The target was FhuC, the ATP-binding protein of iron(3+)-hydroxamate import: MYTLTNASFEIDGKKILSPTTLTFEPKKITTLLGHNGCGKSTLIKLLSRQNAPTEGDVFFNEQPLTSYSNLEFAHQVAYLPQNPPITDGVTVRELVCFGRYPWKGAFGRYSKDDYAIVDEAIEKVGLNAFSDRFVATLSGGERQRAWVAMLLAQQSQCILLDEPTSALDVAHQHELLALIRELNQSLGLTVIMVLHDVNMAAKFSDHLIALHSGKVIASGSPKDLMTPETLMQIYGMELALFKHPETGQPISYIP

The starting design was a 92-residue minibinder: SEELLKKFEEKKEKAKKMMNEILKKFSIFENTEHIVLMMEFLYFEKKFLKKIENKDDDDDDDGLSDEDLDKMLDKFMKKYFKKLKKMLKKVK

Here is the predicted structure of the unmutated complex.
Amino acid sequence: MYTLTNASFEIDGKKILSPTTLTFEPKKITTLLGHNGCGKSTLIKLLSRQNAPTEGDVFFNEQPLTSYSNLEFAHQVAYLPQNPPITDGVTVRELVCFGRYPWKGAFGRYSKDDYAIVDEAIEKVGLNAFSDRFVATLSGGERQRAWVAMLLAQQSQCILLDEPTSALDVAHQHELLALIRELNQSLGLTVIMVLHDVNMAAKFSDHLIALHSGKVIASGSPKDLMTPETLMQIYGMELALFKHPETGQPISYIP
Amino acid sequence: SEELLKKFEEKKEKAKKMMNEILKKFSIFENTEHIVLMMEFLYFEKKFLKKIENKDDDDDDDGLSDEDLDKMLDKFMKKYFKKLKKMLKKVK
Repeated sequence: MYTLTNASFEIDGKKILSPTTLTFEPKKITTLLGHNGCGKSTLIKLLSRQNAPTEGDVFFNEQPLTSYSNLEFAHQVAYLPQNPPITDGVTVRELVCFGRYPWKGAFGRYSKDDYAIVDEAIEKVGLNAFSDRFVATLSGGERQRAWVAMLLAQQSQCILLDEPTSALDVAHQHELLALIRELNQSLGLTVIMVLHDVNMAAKFSDHLIALHSGKVIASGSPKDLMTPETLMQIYGMELALFKHPETGQPISYIP
Repeated sequence: SEELLKKFEEKKEKAKKMMNEILKKFSIFENTEHIVLMMEFLYFEKKFLKKIENKDDDDDDDGLSDEDLDKMLDKFMKKYFKKLKKMLKKVK
């Protein structure tokens, strides 16, 4: 899976991500935390190869990212940006079919097997009844599920999600993250995502990575990472903790 | 209408070649940007072909001439090829 070795990123001489060494576990959900401008999106863009590190190296499956062709990498990793666009006149099925591009190229002819993969992906995100509906007519939560289905149709080992819940209310955020957990468990997907809600991250992640000012300041399980001291470092405010009465997971609140 | 369809298919084939070049050279630059370009093309294609189909039926004249459809195609393709060329520059 991913390993970073002293990987950094600068724009116009300004350090956005300080030299960072990290290892991501396969088949786990790892969530990046921190306030806006802390380096979360920069880190995920290094993992998706959208940016090259200024210094250091990024590896995937023990190979440098630079050793993969673009199509080889798209077979391994899928990425969902923050606020994916909406275009009129595209159905859910058509959007999900575009996830086959690493296998069929642009405007390729889809086989019977491709359509079976697409229909299965739509079913796994709970949109089977909506397959022929236009994406523009869906709710925000339904549209996000449609884009997740497109990533599933890509059949990659790892999905990268840049703030997938940011435009959703709390109920739809919970539903989407529960779906991602189910896909992680049922398909053995590796998930690396950016969230800002620490309680949602703790509930739906195996590992947390906290960033502040372009540096990793803490990493570990939700239990180990969520302390008053660490949360003060991340958010710059006092947060108290208690245990969820049923799960025992840590929950933060403003005292 | 047959001339418009032939012109459209020629433009589509050029767009397909350019997009496949982008896919080969694209170093994961915003993984969905190429999907957006494919969605925009598909949407235009469906709209354009529907307008040609309606015109050729003579049952439903929506007020578009072959000249109007030709201008619509040229306007879209000019903008679309500009986006593809810009994206090809980014991946080099």

All structures and binding outcomes described here were computed, not measured.

The site combined nonpolar surfaces with several polar groups. The binder's first helix lay against the target loop bearing Ala106 and Phe107, while its second helix covered target Phe98, Trp147 and Met150 and reached Gly89 and Glu94. The loop between these helices ran past target Gln50, Asn70, Phe73 and Pro81. Each mutant carried one substitution and was compared with the reference, the best design up to that point.

## Leu42 to Arg

Changing Leu42 to Arg, in the binder's second helix, was predicted to weaken binding. Leucine had rested against target Glu94 and Phe98. Arginine kept the Phe98 contact but left Glu94, reaching target Phe107 and hydrogen bonding to the backbone there and at Gly108. These bonds apparently did not repay the cost of putting a long, charged side chain where a compact nonpolar one had fitted. Leucine stayed.

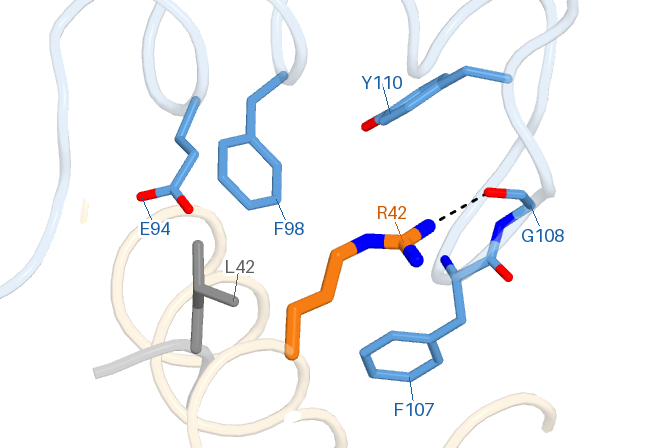
Binder Leu42 to Arg, with the old side chain in gray, the new one in orange, and target Glu94, Phe98, Phe107, Gly108 and Tyr110 in blue. These views use one predicted model apiece and draw its polar contacts as dashes; some don't hold up in repeat predictions, and the text doesn't count them.

## Met38 to Phe

Predicted affinity was about the same after substitution of Met38 to Phe in the second helix. Methionine had touched target Phe98, Ala106 and Phe107, whereas the new ring met only the phenylalanines. The aromatic patch seemed to accept either hydrophobic partner, and the reference kept methionine.

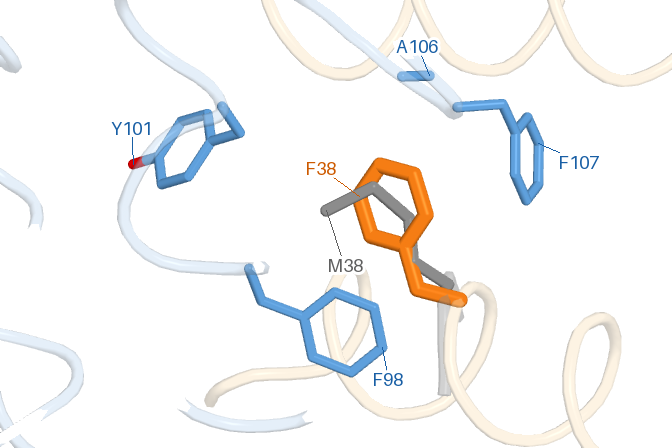
Binder Met38 to Phe beside target Phe98, Tyr101, Ala106 and Phe107.

## Lys46 to Gly

The Lys46 to Gly mutant was predicted to bind worse. From the second helix, lysine had formed a salt bridge with target Glu94 and a hydrogen bond to the backbone of target Gly89. Glycine made no lasting contact. The missing polar interactions were the likely cause, though glycine also tends to destabilize helices. The substitution was dropped.

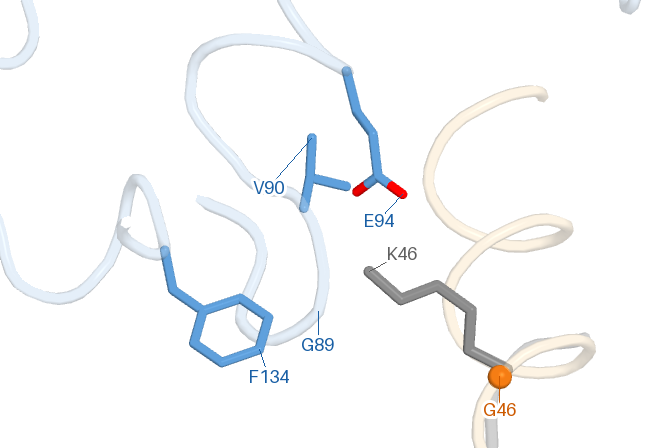
Binder Lys46 to Gly with target Gly89, Val90, Glu94 and Phe134.

## Phe41 to Thr

With Phe41 to Thr, also in the second helix, predicted affinity decreased. Both side chains touched target Phe107, so the difference may have lain in the quality of that contact: a small, partly polar threonine offers an aromatic ring much less surface than another ring does. Phenylalanine was retained.

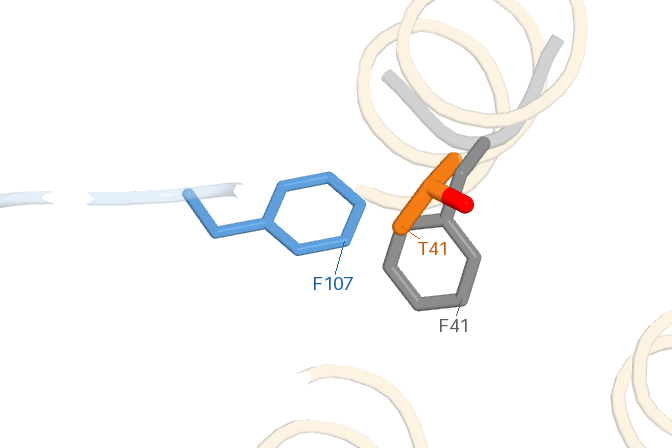
Binder Phe41 to Thr next to target Phe107.

## Tyr43 to Lys

Changing Tyr43 to Lys was predicted to strengthen binding. Tyrosine had leaned from the second helix onto target Gly89, while lysine formed a salt bridge with the neighboring Asp88. Engaging this acidic loop residue probably suited the site better than laying a ring beside it. The mutant became the reference.

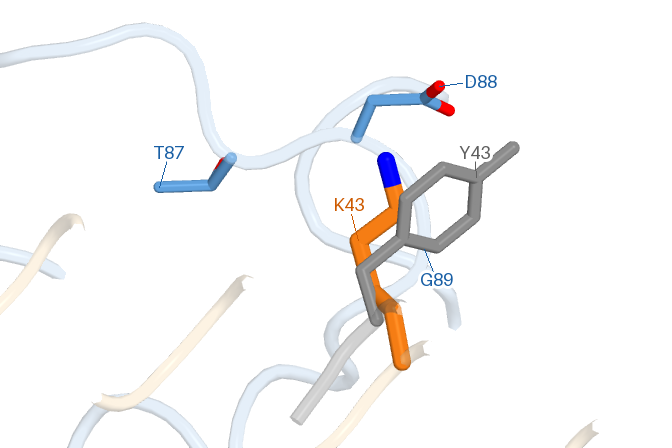
Binder Tyr43 to Lys alongside target Thr87, Asp88 and Gly89.

## Lys43 to Gln

At the same position, Lys43 to Gln left predicted affinity essentially unchanged. A hydrogen bond to the backbone of target Asp88 replaced the salt bridge. Elsewhere, packing was lost between binder Thr32 and target Pro85, and between binder Lys46 and target Glu94. Since a neutral amide served about as well, a polar link to Asp88 may have mattered more than the charge itself. Lys43 was carried forward.

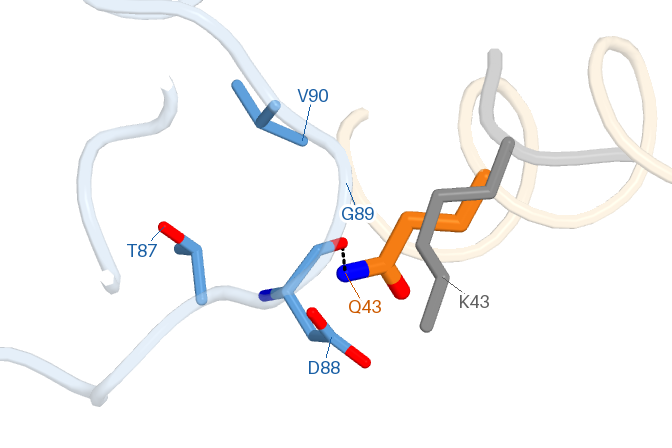
Binder Lys43 to Gln with target Thr87, Asp88, Gly89 and Val90.

## His34 to Met

The His34 to Met mutant was predicted to bind about as well as the reference. Histidine, early in the second helix, had only grazed target Tyr101, and methionine found no consistent partner. A contact appeared between binder Phe29 and target Gln50, without evident benefit. Position 34 seemed to contribute little, and histidine remained.

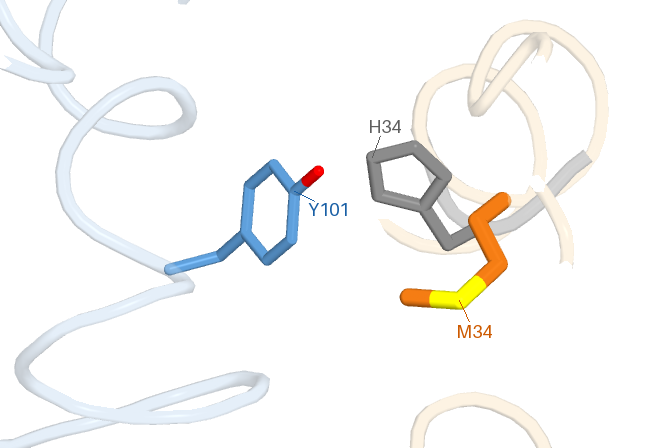
Binder His34 to Met near target Tyr101.

## Tyr80 to Asn

In the binder's third helix, Tyr80 to Asn decreased predicted affinity. Tyrosine had made only glancing contact with target Phe107, and asparagine made none that persisted. So small a loss hardly explained the result. The ring may instead have supported the binder's own helices, and it was kept.

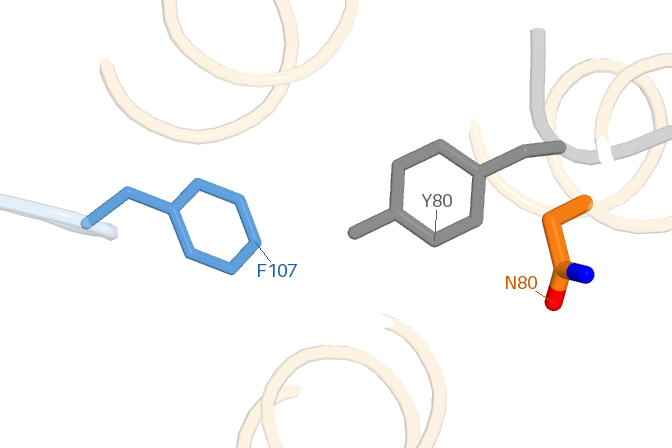
Binder Tyr80 to Asn shown with target Phe107.

## Phe26 to Ala

Predicted affinity increased with Phe26 to Ala, in the loop after the binder's first helix. Both residues hydrogen bonded through their backbone to target Asn70, so the contacts gave no explanation. Removing a bulky ring that was not packed against the target might have let the loop settle more easily. The new reference carried Ala26 together with Lys43.

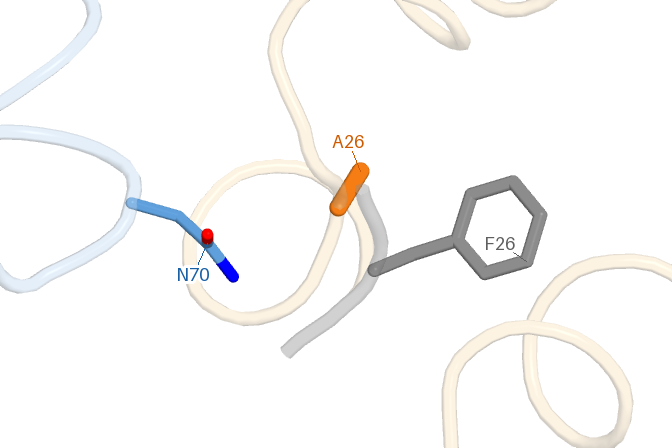
Binder Phe26 to Ala beside target Asn70.

## Ile28 to Phe

Further along that loop, Ile28 to Phe made little difference to predicted binding. In the current reference, isoleucine lay against target Phe73 and Ala74. Phenylalanine spread over target Ser48, Phe73, Val77, Ala78 and Tyr79, but the broader footprint brought no clear advantage, and the substitution was not adopted.

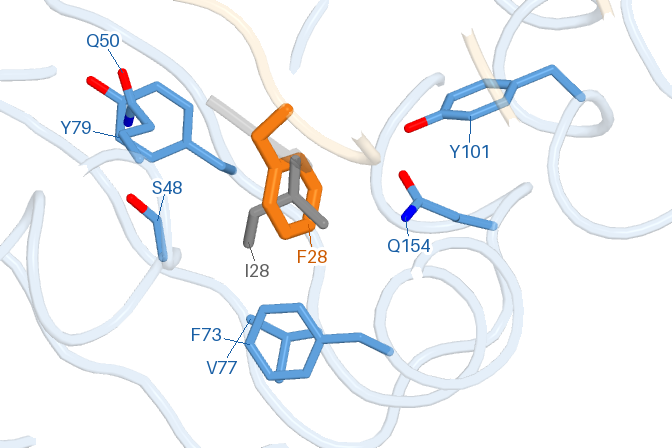
Binder Ile28 to Phe among target residues including Ser48, Phe73, Val77 and Tyr79.

## Phe29 to Ala

The loop substitution Phe29 to Ala was predicted to leave binding much as it was. Alanine preserved the contact with target Tyr79 and also met Gln50, while binder Asn20 gained packing against target Ala106. The ring thus appeared dispensable, but with no clear gain the reference kept it.

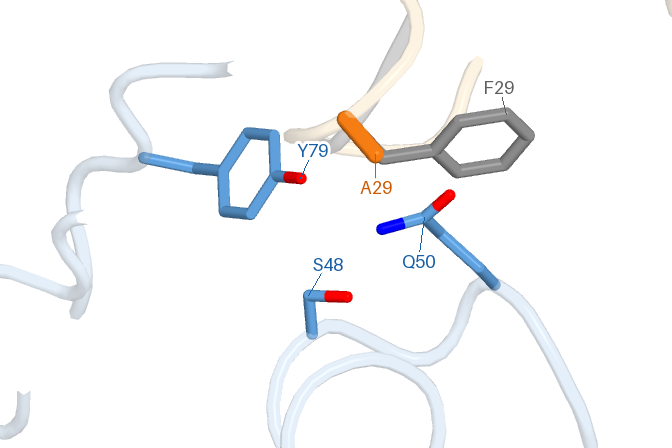
Binder Phe29 to Ala with target Ser48, Gln50 and Tyr79.

## Leu42 to Gln

Back in the second helix, the Leu42 to Gln mutant was predicted to bind worse. Glutamine stayed against target Glu94 and hydrogen bonded to it, but gave up leucine's contact with target Phe98. Binder Lys46 also stopped packing against Glu94. Arginine and glutamine had now both added hydrogen bonds here and fared worse, suggesting that nonpolar character beside Phe98 counted for more. Leucine again stayed.

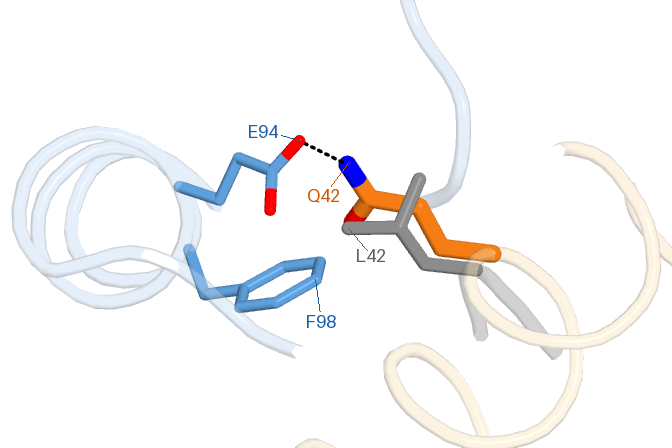
Binder Leu42 to Gln next to target Glu94 and Phe98.

## Asn20 to Thr

Substitution of Asn20 to Thr in the first helix was predicted to weaken binding. Asparagine had hydrogen bonded to the backbone of target Ala106, a residue that threonine merely brushed. The shorter, branched side chain probably could not place its hydroxyl where the amide had reached. Asparagine was retained.

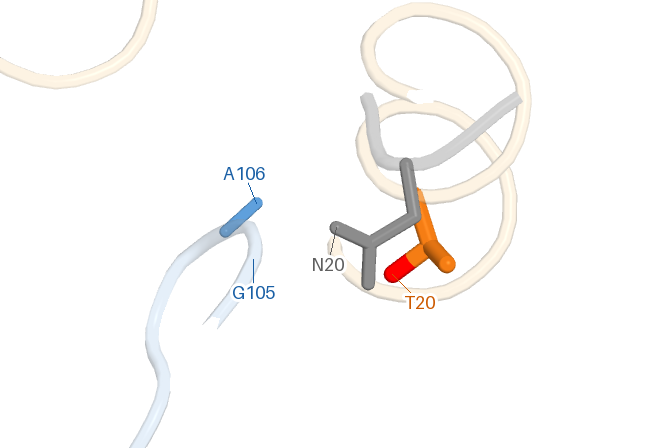
Binder Asn20 to Thr alongside target Gly105 and Ala106.

## Ser27 to Asn

Predicted affinity held roughly steady with Ser27 to Asn in the binder's loop. Serine had skimmed target Ser48, Arg49 and Asn70, whereas asparagine settled against Arg49 and hydrogen bonded to its backbone. Meanwhile, binder Lys46 lost its packing against target Glu94. Gain and loss may have offset each other, or the new bond may have been worth little more than one to water. Serine remained.

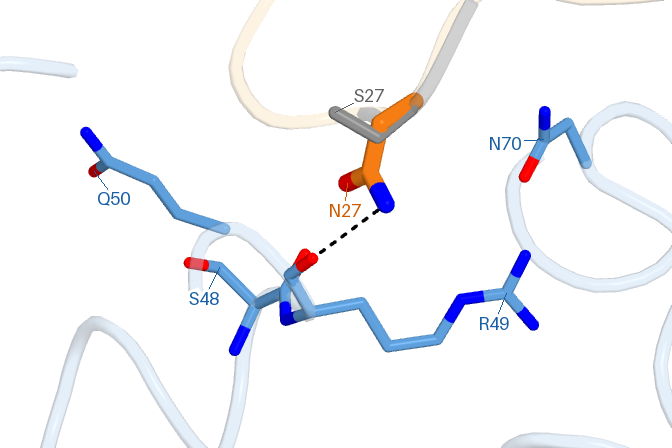
Binder Ser27 to Asn with target Ser48, Arg49, Gln50 and Asn70.

## Ile28 to Val

Shortening Ile28 to Val had no appreciable effect on predicted binding. Valine touched target Gln50 instead of Phe73 and Ala74, and binder Leu23 lost contact with target Gly105. Valine, isoleucine and phenylalanine had therefore performed similarly despite different contacts, implying that this loop position tolerated nonpolar side chains of varied size. The reference was unchanged.

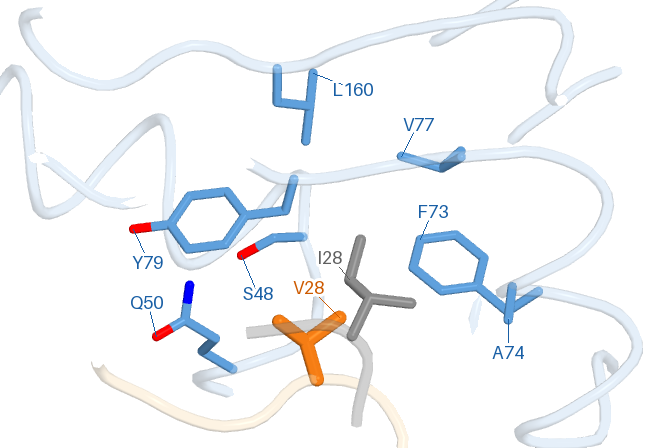
Binder Ile28 to Val among target residues including Gln50, Phe73, Ala74 and Tyr79.

## Thr32 to Met

The Thr32 to Met mutant, altered just before the second helix, was predicted to bind better. Methionine kept threonine's contacts with target Pro81 and Trp147 and extended to Pro85 and Met150. Its flexible, nonpolar chain probably filled this hydrophobic patch more completely. That apparently outweighed the loss of the backbone hydrogen bond from binder Ala26 to target Asn70, and of the contact between binder Met39 and target Trp147. Met32 was adopted.

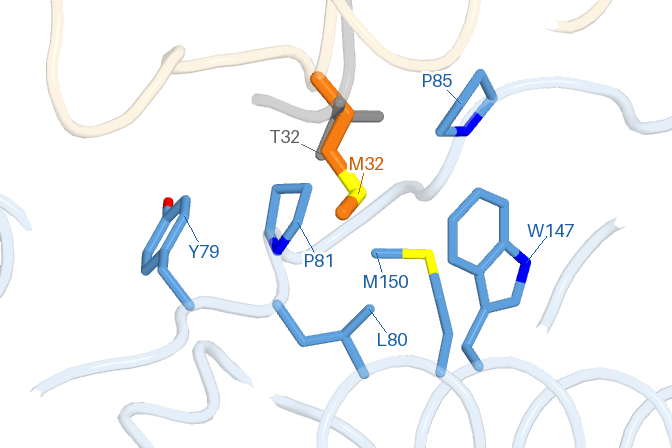
Binder Thr32 to Met with target Tyr79, Leu80, Pro81, Pro85, Trp147 and Met150.

## The final design and the target's preferences

The best design combined Tyr43 to Lys, Phe26 to Ala and Thr32 to Met: SEELLKKFEEKKEKAKKMMNEILKKASIFENMEHIVLMMEFLKFEKKFLKKIENKDDDDDDDGLSDEDLDKMLDKFMKKYFKKLKKMLKKVK

It was predicted to bind far better than the starting design, and its interface was modelled with confidence.

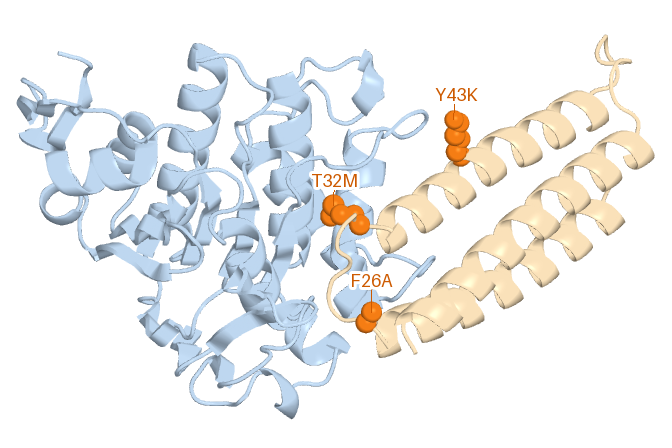
The whole final complex, with the target in pale blue, the binder in pale orange and the side chains that differ from the start as orange spheres.

The predictions favored a hydrophobic center on the binder: methionine at position 32 against target Pro81, Pro85, Trp147 and Met150, leucine at 42 against target Phe98, and an aromatic ring at 41 against target Phe107. Position 38 accepted methionine or phenylalanine. Binder Leu23, Ile35, Val36 and Met39 also packed against the target, though they were never varied.

Around that center, the predictions favored well-placed polar groups: Asn20 reaching the backbone of target Ala106, Lys46 pairing with target Glu94, and lysine or glutamine at 43 engaging target Asp88. Alanine was preferred to phenylalanine at binder position 26, while the substitutions tried at 27, 28, 29 and 34 mattered little.

The changes to avoid, by these predictions, were polar or charged replacements for binder Leu42, shorter side chains in place of Asn20, Phe41 or Lys46, and loss of the Tyr80 ring despite its marginal contact. Extra contacts or hydrogen bonds alone did not reliably increase predicted affinity.